Interface mutations in a nanobody designed against L-rhamnose mutarotase

The target was L-rhamnose mutarotase from Paenibacillaceae.

Target sequence: MEKRAFTINIKAGAEAEYKRRHEAVWPRVREALRRHGVRSYSIFMQGTTLFAYMEMEGDFEESFRQLHQDPASVEWRDYMSDLIIRDENMGFHFLECVFRLDGFEPHREGASVRHEASR

Starting nanobody, numbered sequentially along the chain: QVQLQESGGGLVQAGGSLRLSCAASGGTPRIFAMGWFRQAPGKEREFVAASPRSPLFIYYADSVRGRFTISRDNAKNTVYLEMNSLKPEDTAVYYCAASTDVRLRVFRPEGYEFWGQGTQVTVSS

A model of the two together, with the target as the first chain:
């Protein structure tokens, strides 16, 4: 499971419309996300900055590329393009992961809670 | 001024393969996107494939998806189109196109600022 976070910036004044459009994400887009390995996807907003967190099965770079070539994704990005501030990375700014804590196991008989350094 | 030079066109039998290349030169501004369009006689120019600078975004027309592969070498300002499983319907003049505008709608020929002269691809049955 690959885990990535990125930001997207929207135009001043676009906050409400961005939220409104995500209240009814097209079924074809939801299907494309699942088909291309997305298992969890959350988008958080502070001002005009969107913070997205995505969990994806498979190789992230290849799966993300395939997702964004999908006709449903292309149509959705075109539909959203009036709100998004684009740049050379299409407006996607990937964040450096500086800490990750994965694989907490449920409490077990004979308990030790393992705290392993993650790389 | 940006100049685009295509190469690699020609005649091939159906089911065959060709590789097109297009190099940008001329002391160019930073190119955001490079792509390929094609035009058959009596038809409008149609989108084939495009590659923005980011390797995470590559675009194909539905008619070529799975058969054609676009790739890009940003250091050389060069884009490639690897065409496999060619069909007579792929016969056209293939044009390389480029844009510096990050707001480009990649499917729209009107947004591309620079164009090559075109290279003929002919697929015989």
């Amino acid at each position: 499971m690959e885990k990535r976070a990125f930001t997207i910036n929207i135009k001043a004044g676009a906050e409400a419309e961005y939220k409104r459009r995500h209240e009814a994400v097209w079924p074809r887009v939801r299907e494309a996300l699942r088909r291309h390995g997305v298992r969890s996807y959350s988008i958080f907003m502070q001002g005009t900055t969107l913070f997205a967190y995505m969990e994806m099965e498979g190789d992230f770079e290849e799966s993300f590329r395939q997702l964004h070539q999908d006709p449903a994704s292309v149509e959705w990005r075109d539909y959203m393009s009036d709100l998004i501030i684009r740049d050379e990375n299409m407006g996607f700014h990937f964040l450096e992961c500086v800490f990750r804590l994965d694989g907490f196991e449920p409490h077990r008989e004979g308990a030790s809670v393992r705290h392993e350094a993650s790389r | 001024q940006v100049q685009l030079q295509e190469s690699g066109g020609g005649l091939v039998q159906a089911g065959g393969s060709l590789r097109l290349s297009c190099a940008a030169s001329g002391g160019t501004p930073r190119i955001f996107a490079m792509g390929w369009f094609r035009q058959a006689p009596g038809k409008e120019r149609e989108f084939v494939a495009a590659s923005p600078r980011s390797p995470l975004f590559i675009y194909y027309a539905d008619s070529v998806r799975g058969r054609f592969t676009i790739s890009r070498d940003n250091a050389k300002n060069t884009v490639y189109l690897e065409m496999n499983s060619l069909k007579p319907e792929d016969t056209a003049v293939y044009y390389c196109a480029a844009s510096t505008d990050v707001r480009l709608r990649v499917f729209r020929p009107e947004g591309y600022e620079f164009w090559g002269q075109g290279t003929q691809v002919t697929v015989s049955s």

All structures and binding outcomes described here were computed rather than measured.

With Val102Trp in CDR3, the binder was predicted to underperform the starting sequence, which remained the working design. Neither version could be placed reliably on the target, so there were no contacts to explain the difference.

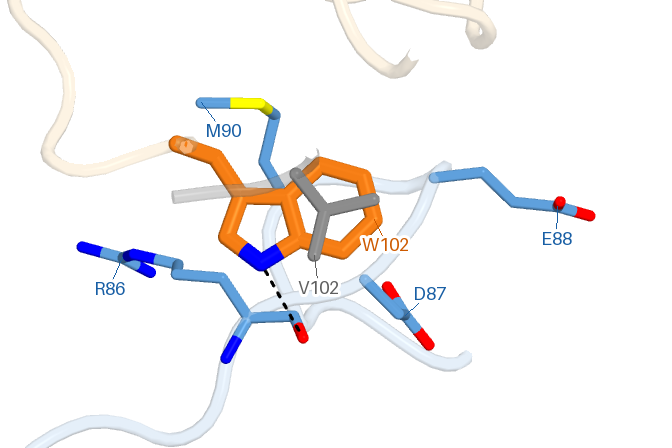
Val102Trp near target Arg86, Asp87, Glu88 and Met90, with the old side chain in gray, the new one in orange and target residues in blue. The close-ups each come from a single predicted structure, whose polar contacts are dashed; some don't hold up in repeat predictions, and the text doesn't count them.

The second trial combined Pro55Tyr and Ile58His in CDR2 with Phe107Ile in CDR3, and the computed verdict was unfavorable. The binder still lacked a well-defined position, leaving the cause unclear, and the mutations were dropped.

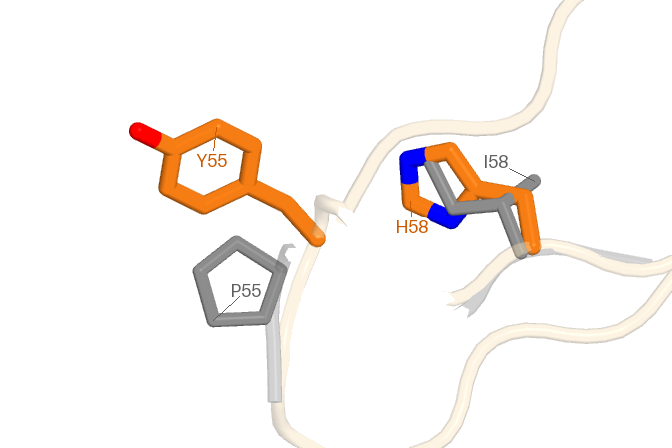
Ile58His and Pro55Tyr, with the old binder laid onto the new pose and no target residue close enough to draw.

Relative to the working design, Phe57Leu in CDR2 was predicted to bind worse. It replaced a flat aromatic ring with a smaller, branched side chain, but with both poses uncertain, no particular contact could be blamed. Phe57 was retained.

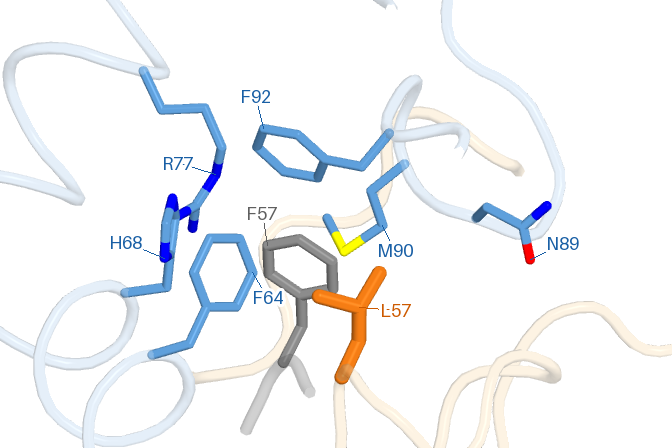
Phe57Leu near target Phe64, His68, Arg77, Asn89, Met90 and Phe92.

Phe57Trp and Tyr59Trp in CDR2 were evaluated together with Arg103Tyr in CDR3, and the prediction was favorable. A well-defined complex now emerged. Trp57 lay against target Phe64, His68, Arg77, Asn89, Met90 and Phe92, and Trp59 against target Gln69, Val74 and Met90. Tyr103 packed against target Arg86 and hydrogen-bonded to the backbone of Ile84 and Arg86. Broad indole rings plausibly suited this partly hydrophobic surface, while tyrosine removed a positive charge near a target arginine. Their separate contributions were unresolved, and all three entered the working design.

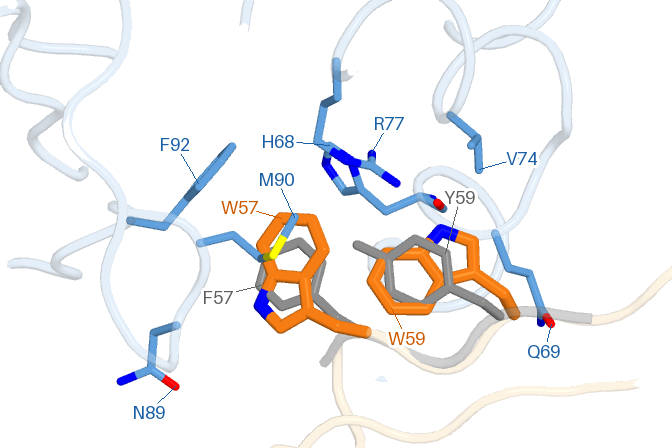
Phe57Trp and Tyr59Trp with target His68, Gln69, Val74, Arg77, Asn89, Met90 and Phe92.

The variant carrying Ser54Leu, Pro55Val and Trp57Leu in CDR2 was expected to bind far worse. Ser54 had only grazed target Glu88 and Asn89, the Pro55 backbone had hydrogen-bonded to target Arg65, and Trp57 had covered a broad patch. The variant had no reliable pose and was rejected. Shrinking residue 57 was a plausible cause, consistent with the earlier leucine there, although the other mutations may have contributed.

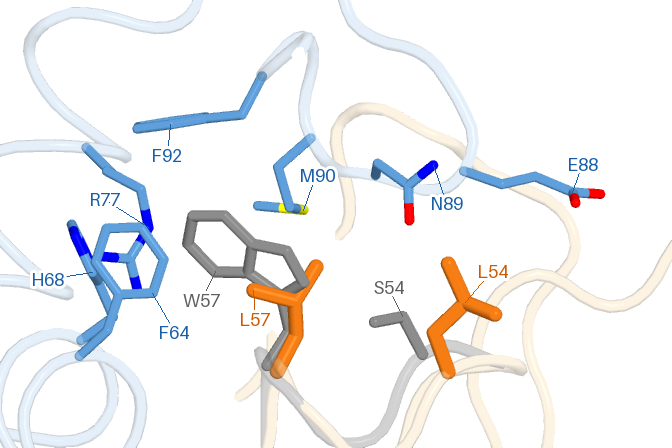
Trp57Leu and Ser54Leu laid onto the earlier design's pose, with target Phe64, His68, Arg77, Glu88, Asn89, Met90 and Phe92.

Predicted binding deteriorated after Leu104Tyr in CDR3. Leucine had made only glancing contact with target Asp78 and Arg86, and tyrosine made no persistent contact at all. Binder Arg53 gained packing against target Glu88, but the added ring apparently found nothing to engage, and Leu104 was kept.

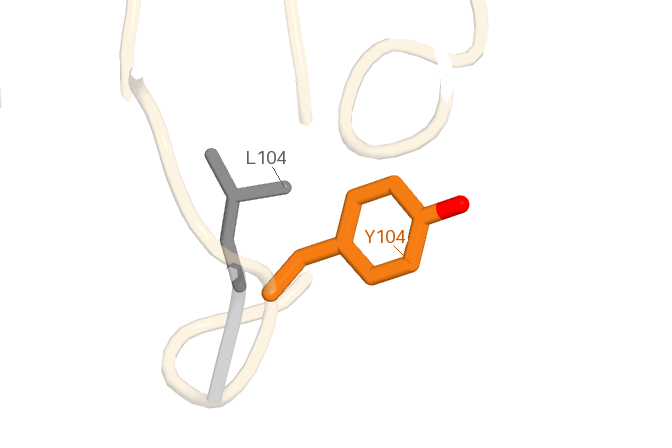
Leu104Tyr, with no target residue close enough to draw.

With Phe32Arg in CDR1 and Leu104Lys and Val106Phe in CDR3, the binder was predicted to fall far short of the working design. Phe32 had packed against target Glu88, whereas Leu104 and Val106 had been marginal, the latter brushing target Val74. The pose became uncertain, so a potential charge pairing between Arg32 and that glutamate could not be assessed. None of the mutations was kept.

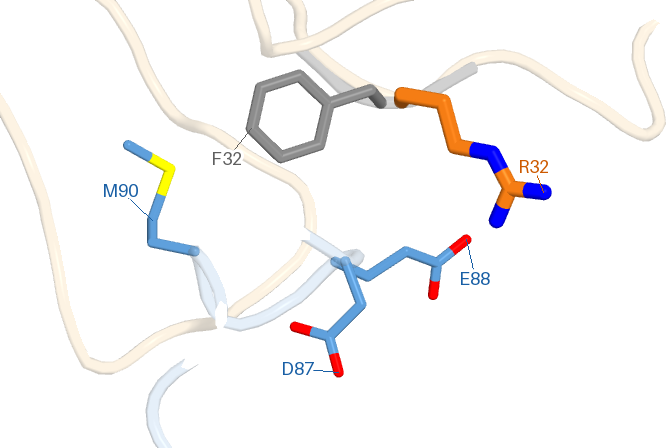
Phe32Arg laid onto the earlier design's pose, with target Asp87, Glu88 and Met90.

For Phe32Leu in CDR1, Leu56Lys in CDR2 and Leu104Asn in CDR3, the computed verdict was strongly unfavorable. These replaced the residues resting against target Glu88 and Glu61 and the one grazing Asp78 and Arg86, and the complex again lost its definition. Reduced nonpolar packing may have been responsible, but no mutation could be singled out, and the set was discarded.

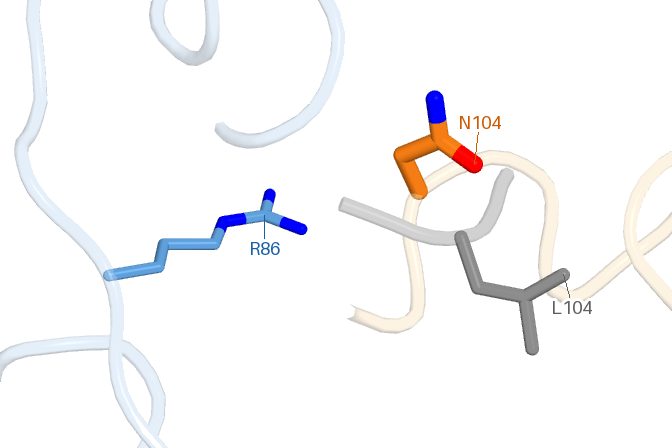
Leu104Asn laid onto the earlier design's pose, with target Arg86.

Compared with the working design, Tyr103Trp alone was predicted to bind far worse. Tyrosine had packed against target Arg86 and hydrogen-bonded to the backbone of Ile84 and Arg86, whereas the tryptophan variant had no dependable placement. Tryptophan is bulkier and lacks the hydroxyl, suggesting that this site needed a particular shape and hydrogen-bonding geometry. Tyr103 stayed.

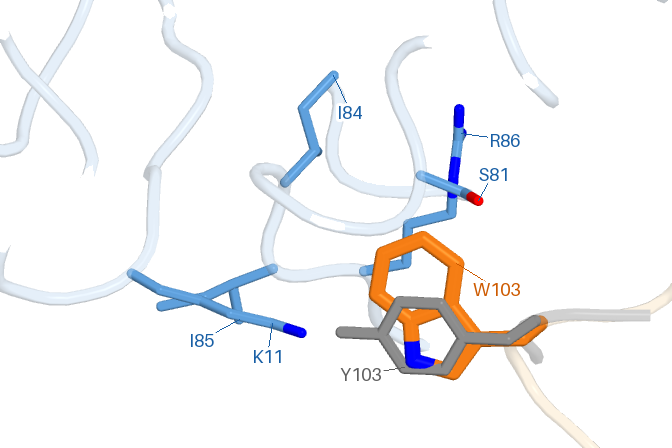
Tyr103Trp near target Lys11, Ser81, Ile84, Ile85 and Arg86.

Phe107His in CDR3 was assessed next, and its predicted effect was neutral. Packing against target Val74 dwindled to a light touch. Elsewhere, binder Arg53 gained contact with target Glu88, while Trp57 lost target Asn89, Trp59 lost target Met90, and Val102 lost a backbone hydrogen bond to target Arg86. The position seemed to tolerate a more polar ring, but the working design was unchanged.

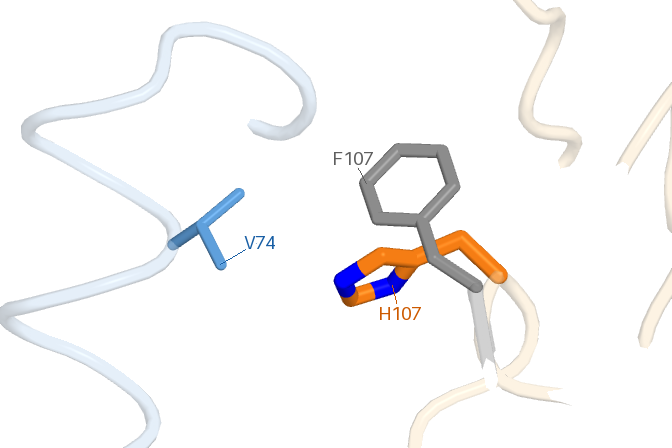
Phe107His near target Val74, with the old binder laid onto the new pose.

The variant combining Pro52Leu and Ser54Asn in CDR2 with Arg105Asn in CDR3 was expected to bind far better. Pro52 had made no lasting contact, whereas leucine packed against target Met90, a natural hydrophobic partner. Asn54 turned serine's faint contact into a hydrogen bond with target Asn89, perhaps through its longer reach. Asn105 gave up arginine's packing against target Asp78, and Trp57 and Trp59 lost contact with target Asn89 and Met90, respectively. The gains apparently outweighed these losses, though no mutation was isolated, and all three were carried forward.

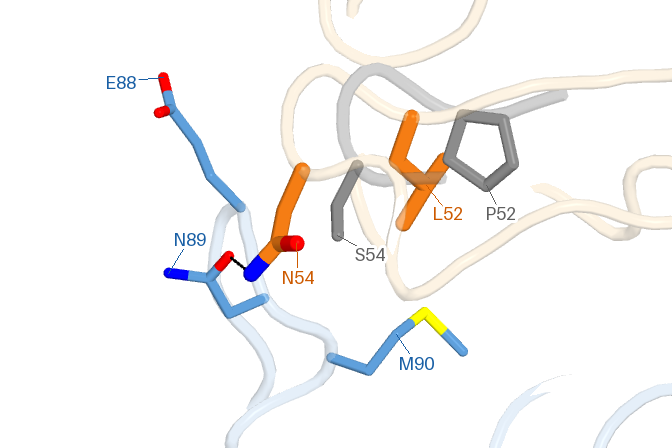
Ser54Asn and Pro52Leu with target Glu88, Asn89 and Met90.

Predicted binding improved greatly after Leu56Phe in CDR2. Leucine had packed only against target Glu61, while phenylalanine also reached Phe64 and Arg65, and its backbone hydrogen-bonded to the latter. The neighboring binder residues adjusted: Trp57 exchanged target His68 for Arg65 and Asn89, and Trp59 hydrogen-bonded to the target Arg65 backbone, while Pro55 and Ile58 lost backbone hydrogen bonds. The larger ring probably covered this target helix more fully, since it can pack against both aromatic and arginine side chains. Phe56 joined the working design.

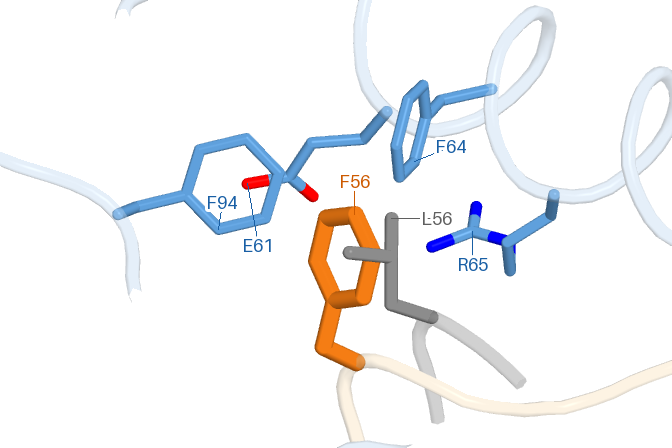
Leu56Phe with target Glu61, Phe64, Arg65 and Phe94.

With Leu52Phe in CDR2, the binder was predicted to underperform the working design by a wide margin. Phenylalanine still packed against target Met90, but Trp57 and Trp59 lost their contacts with target Arg65 and engaged His68 instead, while Ile58 regained a backbone hydrogen bond to target Gln69. The rigid ring may have nudged CDR2 out of its preferred position, and Leu52 was retained.

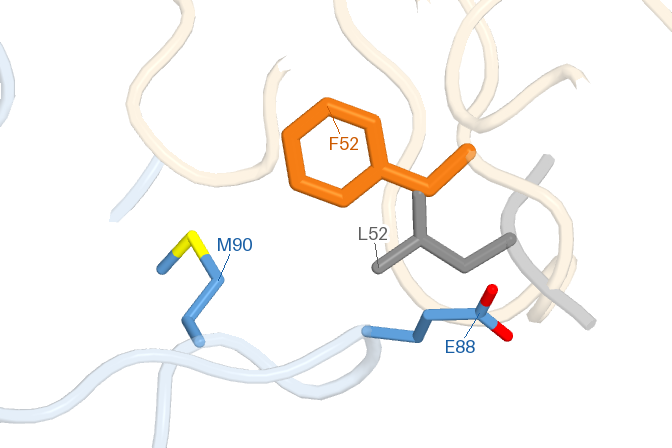
Leu52Phe with target Glu88 and Met90.

For Arg53His in CDR2 with Tyr103Trp and Asn105Ile in CDR3, the computed verdict was strongly unfavorable. His53 lost arginine's slight contact with target Glu88, binder Arg30 stopped packing against that glutamate, and Ile105 firmed up a marginal contact with target Val74. Trp103 packed against target Ser81, Ile84 and Arg86 but lacked tyrosine's hydrogen bonds to the backbone. As in the single mutant, this substitution was a likely liability, and the set was rejected.

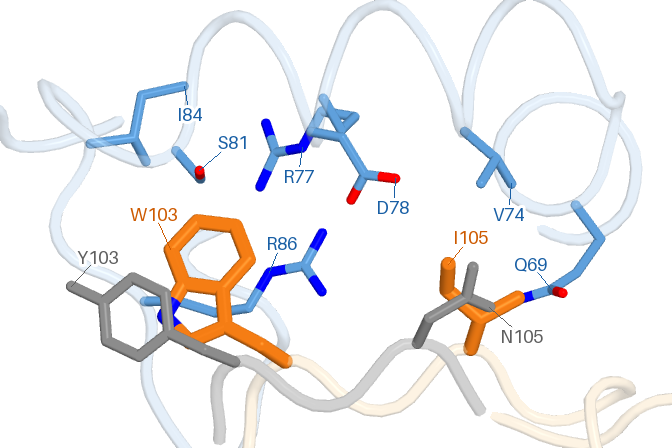
Tyr103Trp and Asn105Ile with target Gln69, Val74, Arg77, Asp78, Ser81, Ile84 and Arg86.

Against the working design, the combination of Phe32Arg, Tyr103Trp and Phe107Leu was predicted to bind far worse. Arg32 merely grazed target Asp87 and Glu88, forming no salt bridge, and Leu107 kept target Gln69 but lost Val74. Trp103 lay against target Arg77, Ile84 and Arg86, again without the hydrogen bonds. Binder Ile58, Val102 and framework Arg65 also lost packing. The cost may have been spread over several sites, and nothing was adopted.

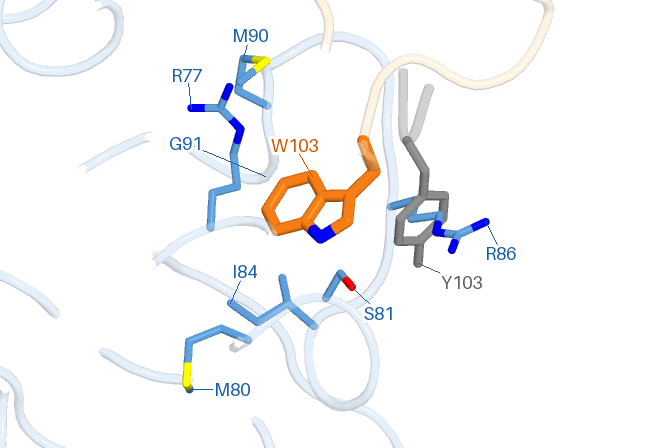
Tyr103Trp with target Arg77, Met80, Ser81, Ile84, Arg86, Met90 and Gly91.

Arg30Lys in CDR1, Phe56Ile in CDR2 and Val102Ile in CDR3 were tested together, and the prediction was strongly unfavorable. Lys30 preserved the salt bridge to target Glu88 but not the packing, and Ile102 kept target Arg86 but lost Asp87. Ile56 retained only target Phe64, and both CDR2 tryptophans shifted from target Arg65 toward His68. Losing the ring at position 56 was a likely contributor, given its earlier effect alone. The mutations were dropped.

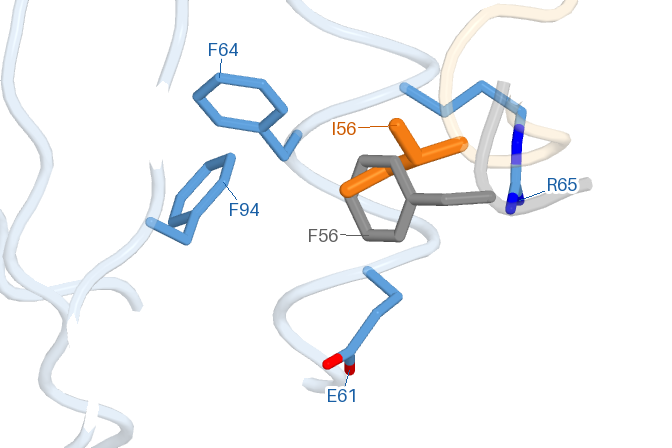
Phe56Ile with target Glu61, Phe64, Arg65 and Phe94.

The Phe32Tyr, Arg53Ala and Val102Ala variant was expected to bind far worse. Tyr32 left target Glu88 to pack against Asp87 and hydrogen-bond to its backbone, while Ala53 remained marginal. Ala102 traded packing against target Arg86 and Asp87 for a backbone hydrogen bond to Arg86. Binder Phe56 reached target Phe94 and Trp57 reached target His68, but Arg30 stopped packing against target Glu88, and both tryptophans against target Arg65. The new contacts apparently did not compensate, and the working design stood.

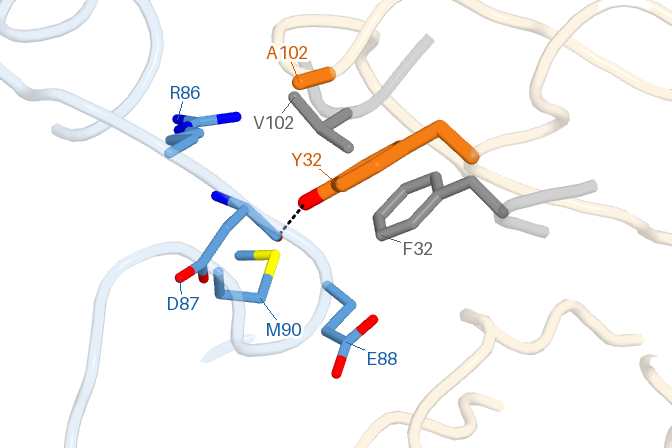
Phe32Tyr and Val102Ala with target Arg86, Asp87, Glu88 and Met90.

Predicted binding deteriorated sharply after Arg108Asp in CDR3. Neither residue contacted the target consistently, yet binder Phe56, Trp57 and Trp59 each lost an interaction with target Arg65, and the tryptophans engaged His68. Direct contacts did not explain this, although the charge reversal might have altered loop conformation or longer-range electrostatics. Arg108 was kept.

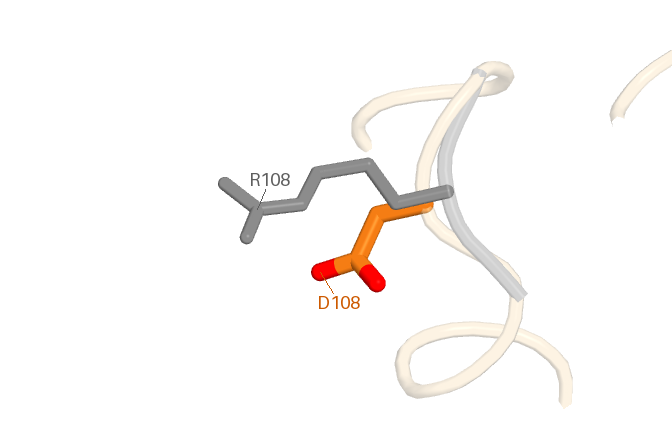
Arg108Asp, with the old binder laid onto the new pose and no target residue close enough to draw.

The best design overall was the one reached in the twelfth trial, carrying Pro52Leu, Ser54Asn, Leu56Phe, Phe57Trp, Tyr59Trp, Arg103Tyr and Arg105Asn. It had a confidently modelled interface and was predicted to bind far better than the starting nanobody.

Final sequence: QVQLQESGGGLVQAGGSLRLSCAASGGTPRIFAMGWFRQAPGKEREFVAASLRNPFWIWYADSVRGRFTISRDNAKNTVYLEMNSLKPEDTAVYYCAASTDVYLNVFRPEGYEFWGQGTQVTVSS

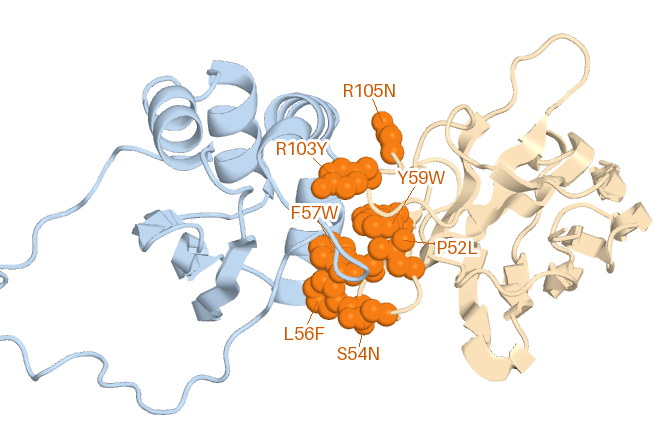
The whole final complex, with the target in pale blue, the binder in pale orange and side chains that differ from the start as orange spheres.

Taken together, the predictions favored an aromatic CDR2, with Phe56, Trp57 and Trp59 spread over target Glu61, Phe64, Arg65, Gln69, Met90 and Phe92. Beside these, they favored a moderately sized aliphatic residue at binder position 52 against target Met90 and a hydrogen-bonding amide at 54 facing target Asn89. In CDR3, the preferred residue at 103 was tyrosine, hydrogen-bonded to the backbone of target Ile84 and Arg86, with Val102 packed alongside. Binder Arg30 and Phe32 met target Glu88, Phe107 covered target Gln69 and Val74, and framework Tyr60 and Arg65 added polar contacts with target Gln69 and, for the arginine, Glu62. Evidence for individual side chains was firmest at positions 52, 56 and 103, where single mutations had large effects.

The predictions argued against smaller aliphatic residues at binder positions 56 and 57, and equally against phenylalanine at 52, tryptophan at 103, tyrosine at 104 and aspartate at 108. Once Phe56 was present, every variant in which the CDR2 tryptophans loosened their hold on target Arg65 was predicted to bind far worse, making that arrangement one to preserve.